# A nanobody against holo-[acyl-carrier-protein] synthase

The nanobody covers a mostly helical surface of holo-[acyl-carrier-protein] synthase from Oenococcus oeni, along with neighbouring loops and a small part of a strand. This patch mixes aromatic and aliphatic side chains with charged and polar ones.

Target sequence: MSYRIGIDIESISDVQAAAEKHKQFLDKVLTKSEQKQLAGRKGNGYYAYLAGRFSSKEAYAKATGFGIGSKVNFTDIEILDDENGAPRLSVSGRSLFLNAKSYQISISHKIKLDLVATEVLIEVEDGNSDS

Starting nanobody: DVQLVESGGGLVQPGGSLRLSCVASGFAFHVYFMGWVRQAPGKGLEWVSEILLSFNTDYADSVKGRFAISRDNAKNTLYLQMNRLKPEDTAVYYCARGEARDGDIDYAGQGTQVTVSS

Structure prediction before any mutation:
Amino acid sequence: MSYRIGIDIESISDVQAAAEKHKQFLDKVLTKSEQKQLAGRKGNGYYAYLAGRFSSKEAYAKATGFGIGSKVNFTDIEILDDENGAPRLSVSGRSLFLNAKSYQISISHKIKLDLVATEVLIEVEDGNSDS
Amino acid sequence: DVQLVESGGGLVQPGGSLRLSCVASGFAFHVYFMGWVRQAPGKGLEWVSEILLSFNTDYADSVKGRFAISRDNAKNTLYLQMNRLKPEDTAVYYCARGEARDGDIDYAGQGTQVTVSS
Repeated sequence: MSYRIGIDIESISDVQAAAEKHKQFLDKVLTKSEQKQLAGRKGNGYYAYLAGRFSSKEAYAKATGFGIGSKVNFTDIEILDDENGAPRLSVSGRSLFLNAKSYQISISHKIKLDLVATEVLIEVEDGNSDS
Repeated sequence: DVQLVESGGGLVQPGGSLRLSCVASGFAFHVYFMGWVRQAPGKGLEWVSEILLSFNTDYADSVKGRFAISRDNAKNTLYLQMNRLKPEDTAVYYCARGEARDGDIDYAGQGTQVTVSS
């Protein structure tokens, strides 16, 4: 059994600026289900949510070792809040990590500091020369 | 301040290759859509290529299969690999921030000249 970790720190206002400039930003970063959760948020919570999801997907990509690109795509990664408000990560398509047994995620916002910090842990079944 | 600095242009024979680079500064490069546009002598701006946050790429029909856009977010750099160059590719090439295909560009660099001639 091995583990891979990715960490990302993001400026909420940087993500807001990009999302306001580019009409396709939400469609290219968020799944439809995430966009529904986003639509219910107001004020600073809107862009904190958006930046948190963007950063979480970067953190996942870092944990895989590939980064965002041909092997890891934003919309293949979905983070939805469960009934207790805890974020849950699921992955589909080409962005799946081979032999991943589970994903763990943590999201921390400091809106007053314009920051979100995210962490993704991938539990990987034992198999090869990977760690 | 936002800066986009292109390089890698030059004189090349038909069938040759060039790789353009665009170094970005003054903004969070990794959260922006990027692209290339070009302007041939005496003509208007023509969209060439764009690359999105998920690295999805798109190309003008005239360059598909010959040009390849890429980005390195760690180096704040956008690239355009140009292969099998033709005289009609002769233009000033501009690195652009925004949705370049739709002409929604808020910053562009100074441009780099590409000349394809025998």

All structures and binding outcomes here are computed, and none comes from an experiment. Numbering runs sequentially along each chain and follows no antibody scheme. Each variant is built on, and compared with, the best design so far, called the incumbent.

## 1. p.Asp106Glu

The swap p.Asp106Glu ranks lower than the starting design. Binder Asp106 only grazes target Lys21, and glutamate keeps the charge while adding a methylene. The variant cannot be placed reliably on the target, and so faint an original contact does little to explain why.

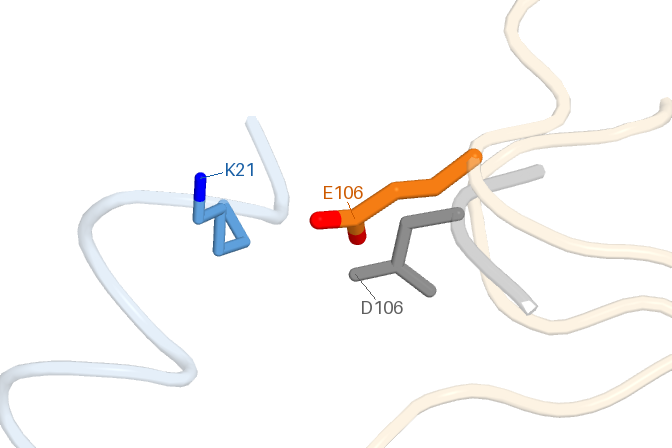
Close-up of p.Asp106Glu beside target Lys21, with the old side chain in gray, the new one in orange and target residues in blue. Here and below, any dashes link polar atoms that lie close in one sampled model; the discussion ignores those that don't recur across predictions.

## 2. p.Gly98Ser

With p.Gly98Ser, the design underperforms in silico. Binder Gly98 just brushes target His22, and the serine variant has no dependable pose. A side chain may crowd this spot or restrict a backbone shape that glycine allows.

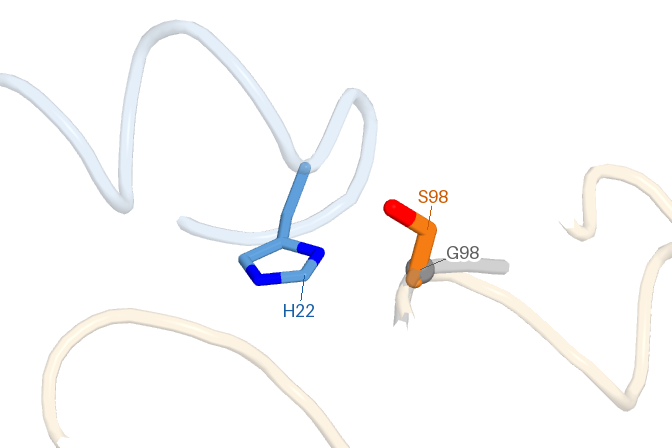
The p.Gly98Ser swap next to target His22.

## 3. p.Phe33Arg

Introducing p.Phe33Arg is predicted to be harmful. Binder Phe33 rests against target His22, Gln24 and Lys28. The variant's placement is uncertain, but trading a flat ring for a flexible cation near a lysine plausibly costs packing and adds repulsion.

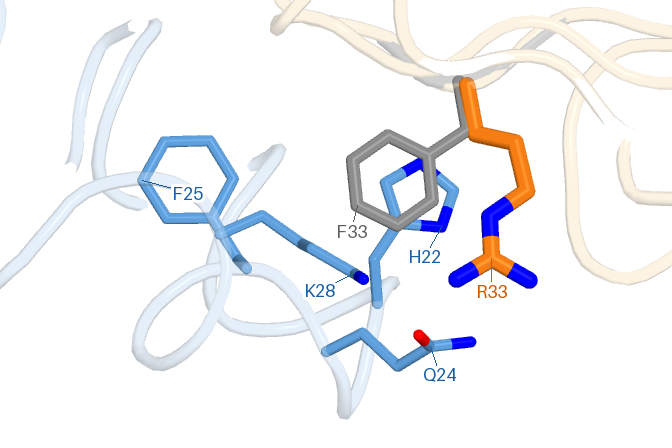
The p.Phe33Arg variant laid onto the earlier design's pose, with target His22, Gln24, Phe25 and Lys28.

## 4. p.His30Ser

The result of p.His30Ser is a predicted loss. Binder His30 hydrogen-bonds to target Glu10 and lies against target Phe54. No trustworthy arrangement emerges with serine, which is probably too short to serve both partners.

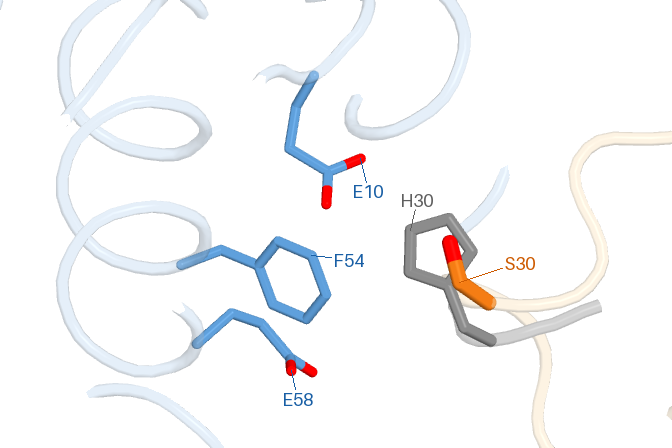
The p.His30Ser swap with target Glu10, Phe54 and Glu58.

## 5. p.His30Tyr

At the same position, p.His30Tyr ranks lower than the incumbent. Tyrosine offers a ring and a hydrogen-bond donor, yet the variant lacks a well-defined pose. With both smaller and larger replacements falling behind, histidine's particular geometry seems to suit target Glu10 and Phe54.

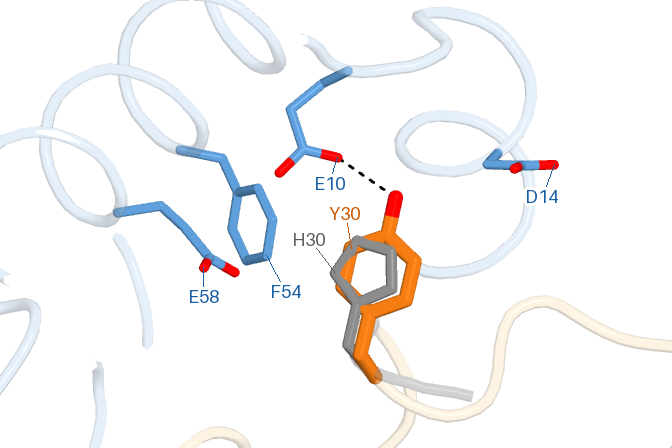
The p.His30Tyr swap among target Glu10, Asp14, Phe54 and Glu58.

## 6. p.Tyr32Asn

With p.Tyr32Asn, the modelled interface improves. Binder Tyr32 leans on target Ala18 and His22, whereas asparagine gives up Ala18, stays against His22 and hydrogen-bonds to it.

Nearby, binder Phe33 gains a backbone hydrogen bond to target His22 and contact with target Phe25, while binder Glu99 reaches target Lys23. The smaller amide may let this whole stretch settle closer. This variant becomes the incumbent.

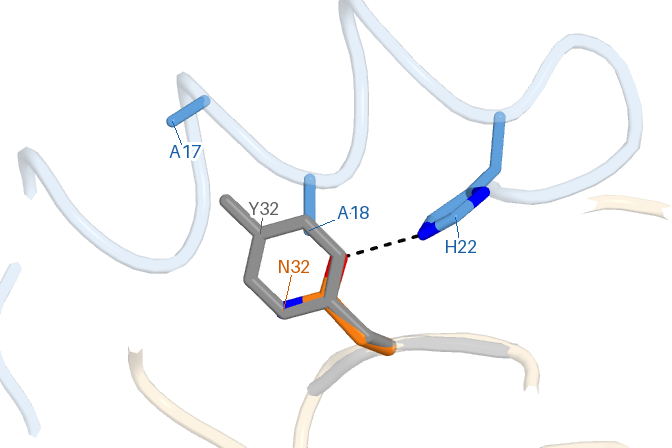
The p.Tyr32Asn swap beside target Ala17, Ala18 and His22.

## 7. p.Asp106Leu

The variant p.Asp106Leu underperforms in silico. In the new incumbent, binder Asp106 sits against target Lys21 and forms a salt bridge with it. Leucine preserves the packing but cannot pair with the charge, which suggests that the salt bridge is the valuable part. The earlier glutamate result, though from a different background, hints that length also matters.

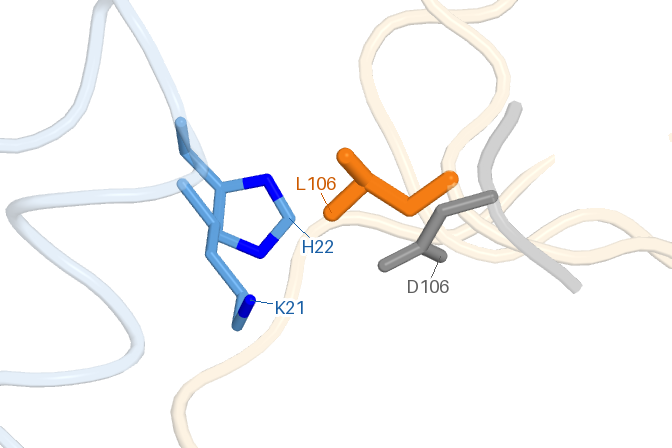
The p.Asp106Leu swap near target Lys21 and His22.

## 8. p.Glu99Tyr

Making p.Glu99Tyr brings a predicted loss. Binder Glu99 lies along target Lys23 and Gln24, hydrogen-bonding to the backbone and side chain of the latter. The variant's position is unresolved, but a bulky neutral ring is unlikely to reproduce the bonds that a carboxylate accepts.

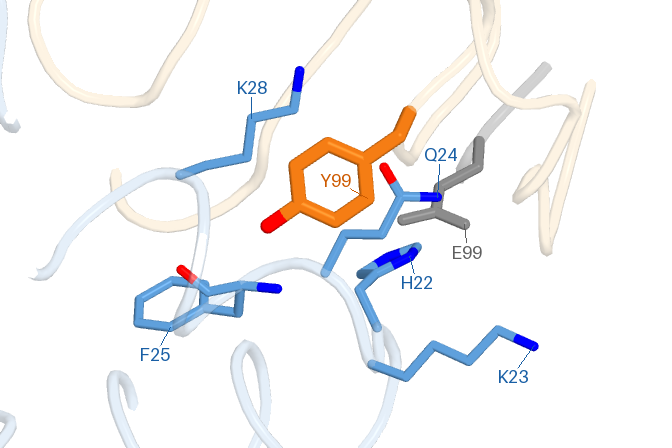
The p.Glu99Tyr swap with target His22, Lys23, Gln24, Phe25 and Lys28.

## 9. p.Glu99Asp

The swap p.Glu99Asp ranks far lower than the incumbent. Aspartate retains the charge on a shorter side chain, and the complex can no longer be modelled with confidence. Together with the tyrosine result, this suggests that the binder needs both the carboxylate and enough reach to bring it to target Gln24.

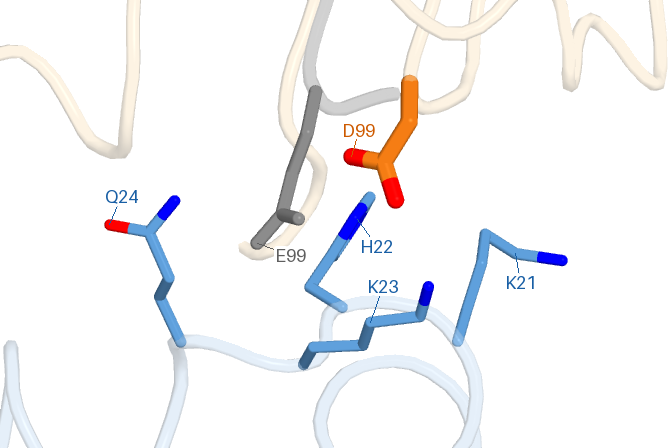
The p.Glu99Asp swap alongside target Lys21, His22, Lys23 and Gln24.

## 10. p.Asn56Tyr

The variant p.Asn56Tyr outperforms the incumbent in silico. Binder Asn56 hardly reaches target Asn73. Tyrosine lies against target Lys28 and Asn73, hydrogen-bonding to the backbone of the former and to the latter, so the benefit probably comes from spanning these parts of the site.

Its neighbours rearrange as well. Binder Ser54 trades its bond and packing with target Asn73 for contact with target Ile68, binder Phe55 picks up target Asn73 and Arg94, and binder Leu53 leaves target Phe25. The swap is carried forward.

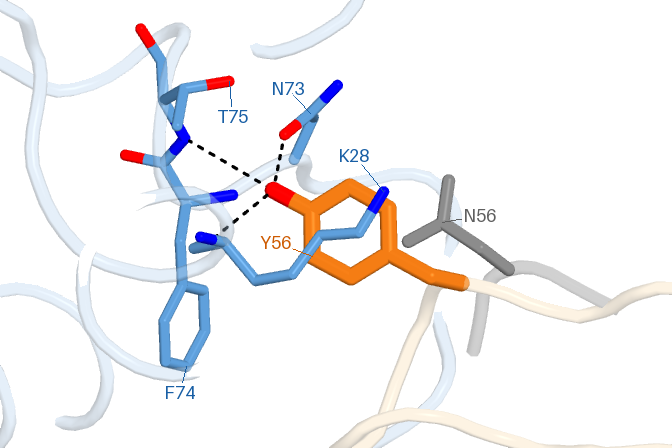
The p.Asn56Tyr swap with target Lys28, Asn73, Phe74 and Thr75.

## 11. p.Val31Tyr

With p.Val31Tyr, the modelled interface deteriorates sharply. Binder Val31 nestles against target Ala18 and Phe54. Tyrosine keeps Phe54 and loses Ala18, while adding packing against target Glu10, Asp14 and Val15 and hydrogen bonds to target Glu10 and the Ser11 backbone.

These added contacts do not explain the drop. One possibility is that fitting a large ring into a valine-sized space strains the interface or strips water from the nearby acids.

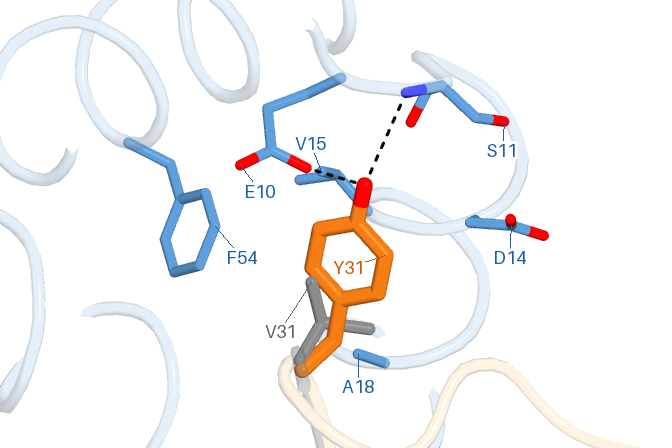
The p.Val31Tyr swap among target Glu10, Ser11, Asp14, Val15, Ala18 and Phe54.

## 12. p.Ala28Tyr

For p.Ala28Tyr, the predicted loss is large. Binder Ala28 sits against target Asp14, and no credible binding arrangement is found with tyrosine. There may be room for little more than a methyl group beside this helix.

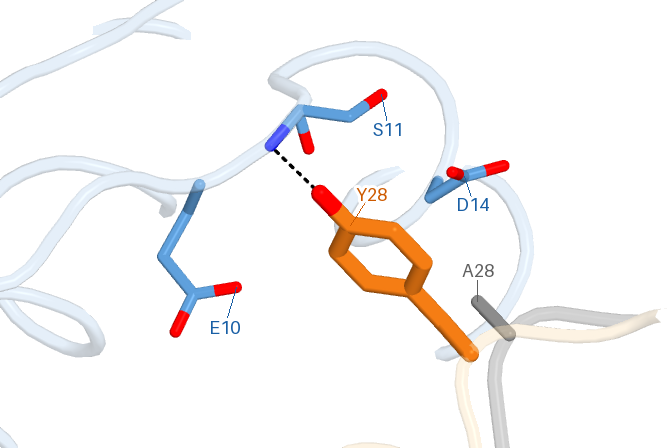
The p.Ala28Tyr swap near target Glu10, Ser11 and Asp14.

## 13. p.Tyr56Thr

The swap p.Tyr56Thr is predicted to be harmful. Binder Tyr56 bridges target Lys28 and Asn73, whereas threonine makes no lasting contact with the target. Binder Leu53 regains target Phe25, and binder Ser54 leaves target Ile68 to bond with target Asn73 again. This resembles the arrangement with binder Asn56, supporting the idea that short polar side chains cannot span the gap.

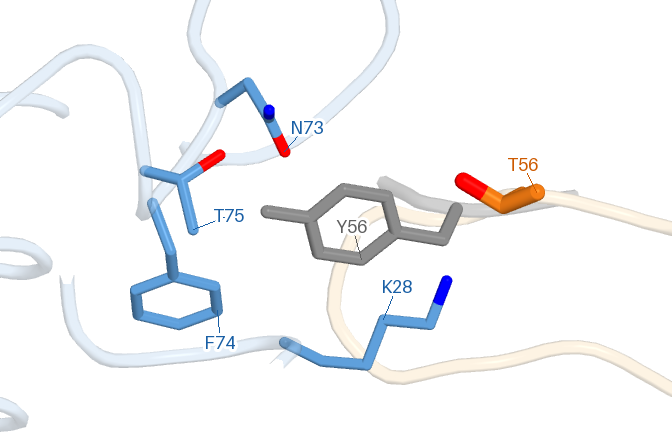
The p.Tyr56Thr swap with target Lys28, Asn73, Phe74 and Thr75.

## 14. p.Phe55Asp

Introducing p.Phe55Asp gives a predicted gain. In the incumbent, binder Phe55 touches target Ser70, Asn73 and Arg94. Aspartate instead tucks against target Ile68, Gly69 and Asn73 and hydrogen-bonds to the backbone of target Phe74.

A compact acceptor seems to suit this loop better than a hydrophobic ring, even though hydrogen bonds are lost between binder Tyr56 and target Asn73 and between binder Glu99 and the target Gln24 side chain. The variant takes over as incumbent.

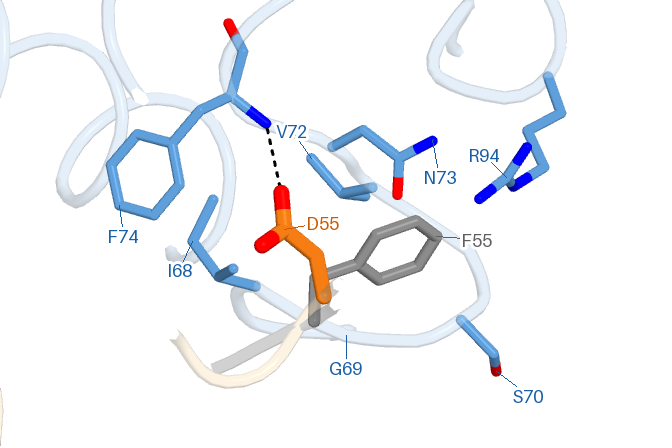
The p.Phe55Asp swap among target Ile68, Gly69, Ser70, Val72, Asn73, Phe74 and Arg94.

## 15. p.Leu52Phe

The variant p.Leu52Phe ranks lower than the incumbent. Binder Leu52 rests on target Lys28, and phenylalanine extends that contact to target Phe25 and Val29. Binder Glu99 recovers its bond to target Gln24, but binder Phe33 loses target Phe25 and binder Ser54 loses target Ile68. The larger ring may be winning its contacts at its neighbours' expense.

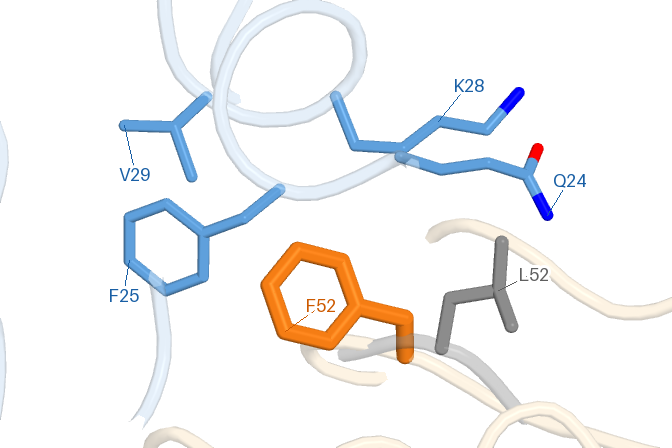
The p.Leu52Phe swap beside target Gln24, Phe25, Lys28 and Val29.

## The top-ranked design

The best design overall is variant 14, which combines p.Tyr32Asn, p.Asn56Tyr and p.Phe55Asp. It ranks far higher than the start, and its interface is predicted with confidence.

Final nanobody: DVQLVESGGGLVQPGGSLRLSCVASGFAFHVNFMGWVRQAPGKGLEWVSEILLSDYTDYADSVKGRFAISRDNAKNTLYLQMNRLKPEDTAVYYCARGEARDGDIDYAGQGTQVTVSS

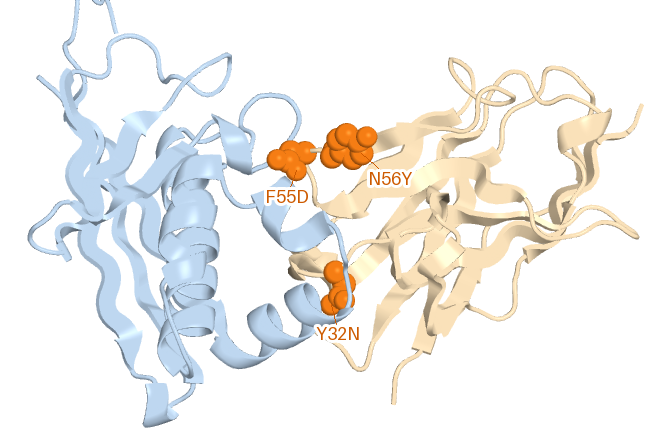
The whole final complex, with the target in pale blue, the binder in pale orange and the side chains that differ from the start as orange spheres.

## What this target wants from a binder

Along the target stretch from Lys21 to Lys28, the predictions favor closely fitted polar groups around an aromatic contact from binder Phe33. A small amide at binder position 32 bonds to target His22, a full-length glutamate at 99 reaches the backbone of target Lys23 and Gln24, and an aspartate at 106 pairs with target Lys21. Binder Asp104 also forms a salt bridge with target Lys23, though no variant tests it.

Around target Ile68 to Phe74, the preference is for a short hydrogen-bond acceptor at binder position 55 and a tyrosine at 56 that extends to target Lys28. Near target Glu10, Asp14, Ala18 and Phe54, the predictions favor compact side chains at binder positions 28 and 31, with histidine at 30.

The swaps predicted to be harmful mark what to avoid in the binder: larger aromatics at 28, 30, 31 or 52, serine at 30 or 98, arginine at 33, a short side chain at 56, and changes to the length or charge of the acids at 99 and 106. On this surface, a good fit appears to matter more than additional contacts.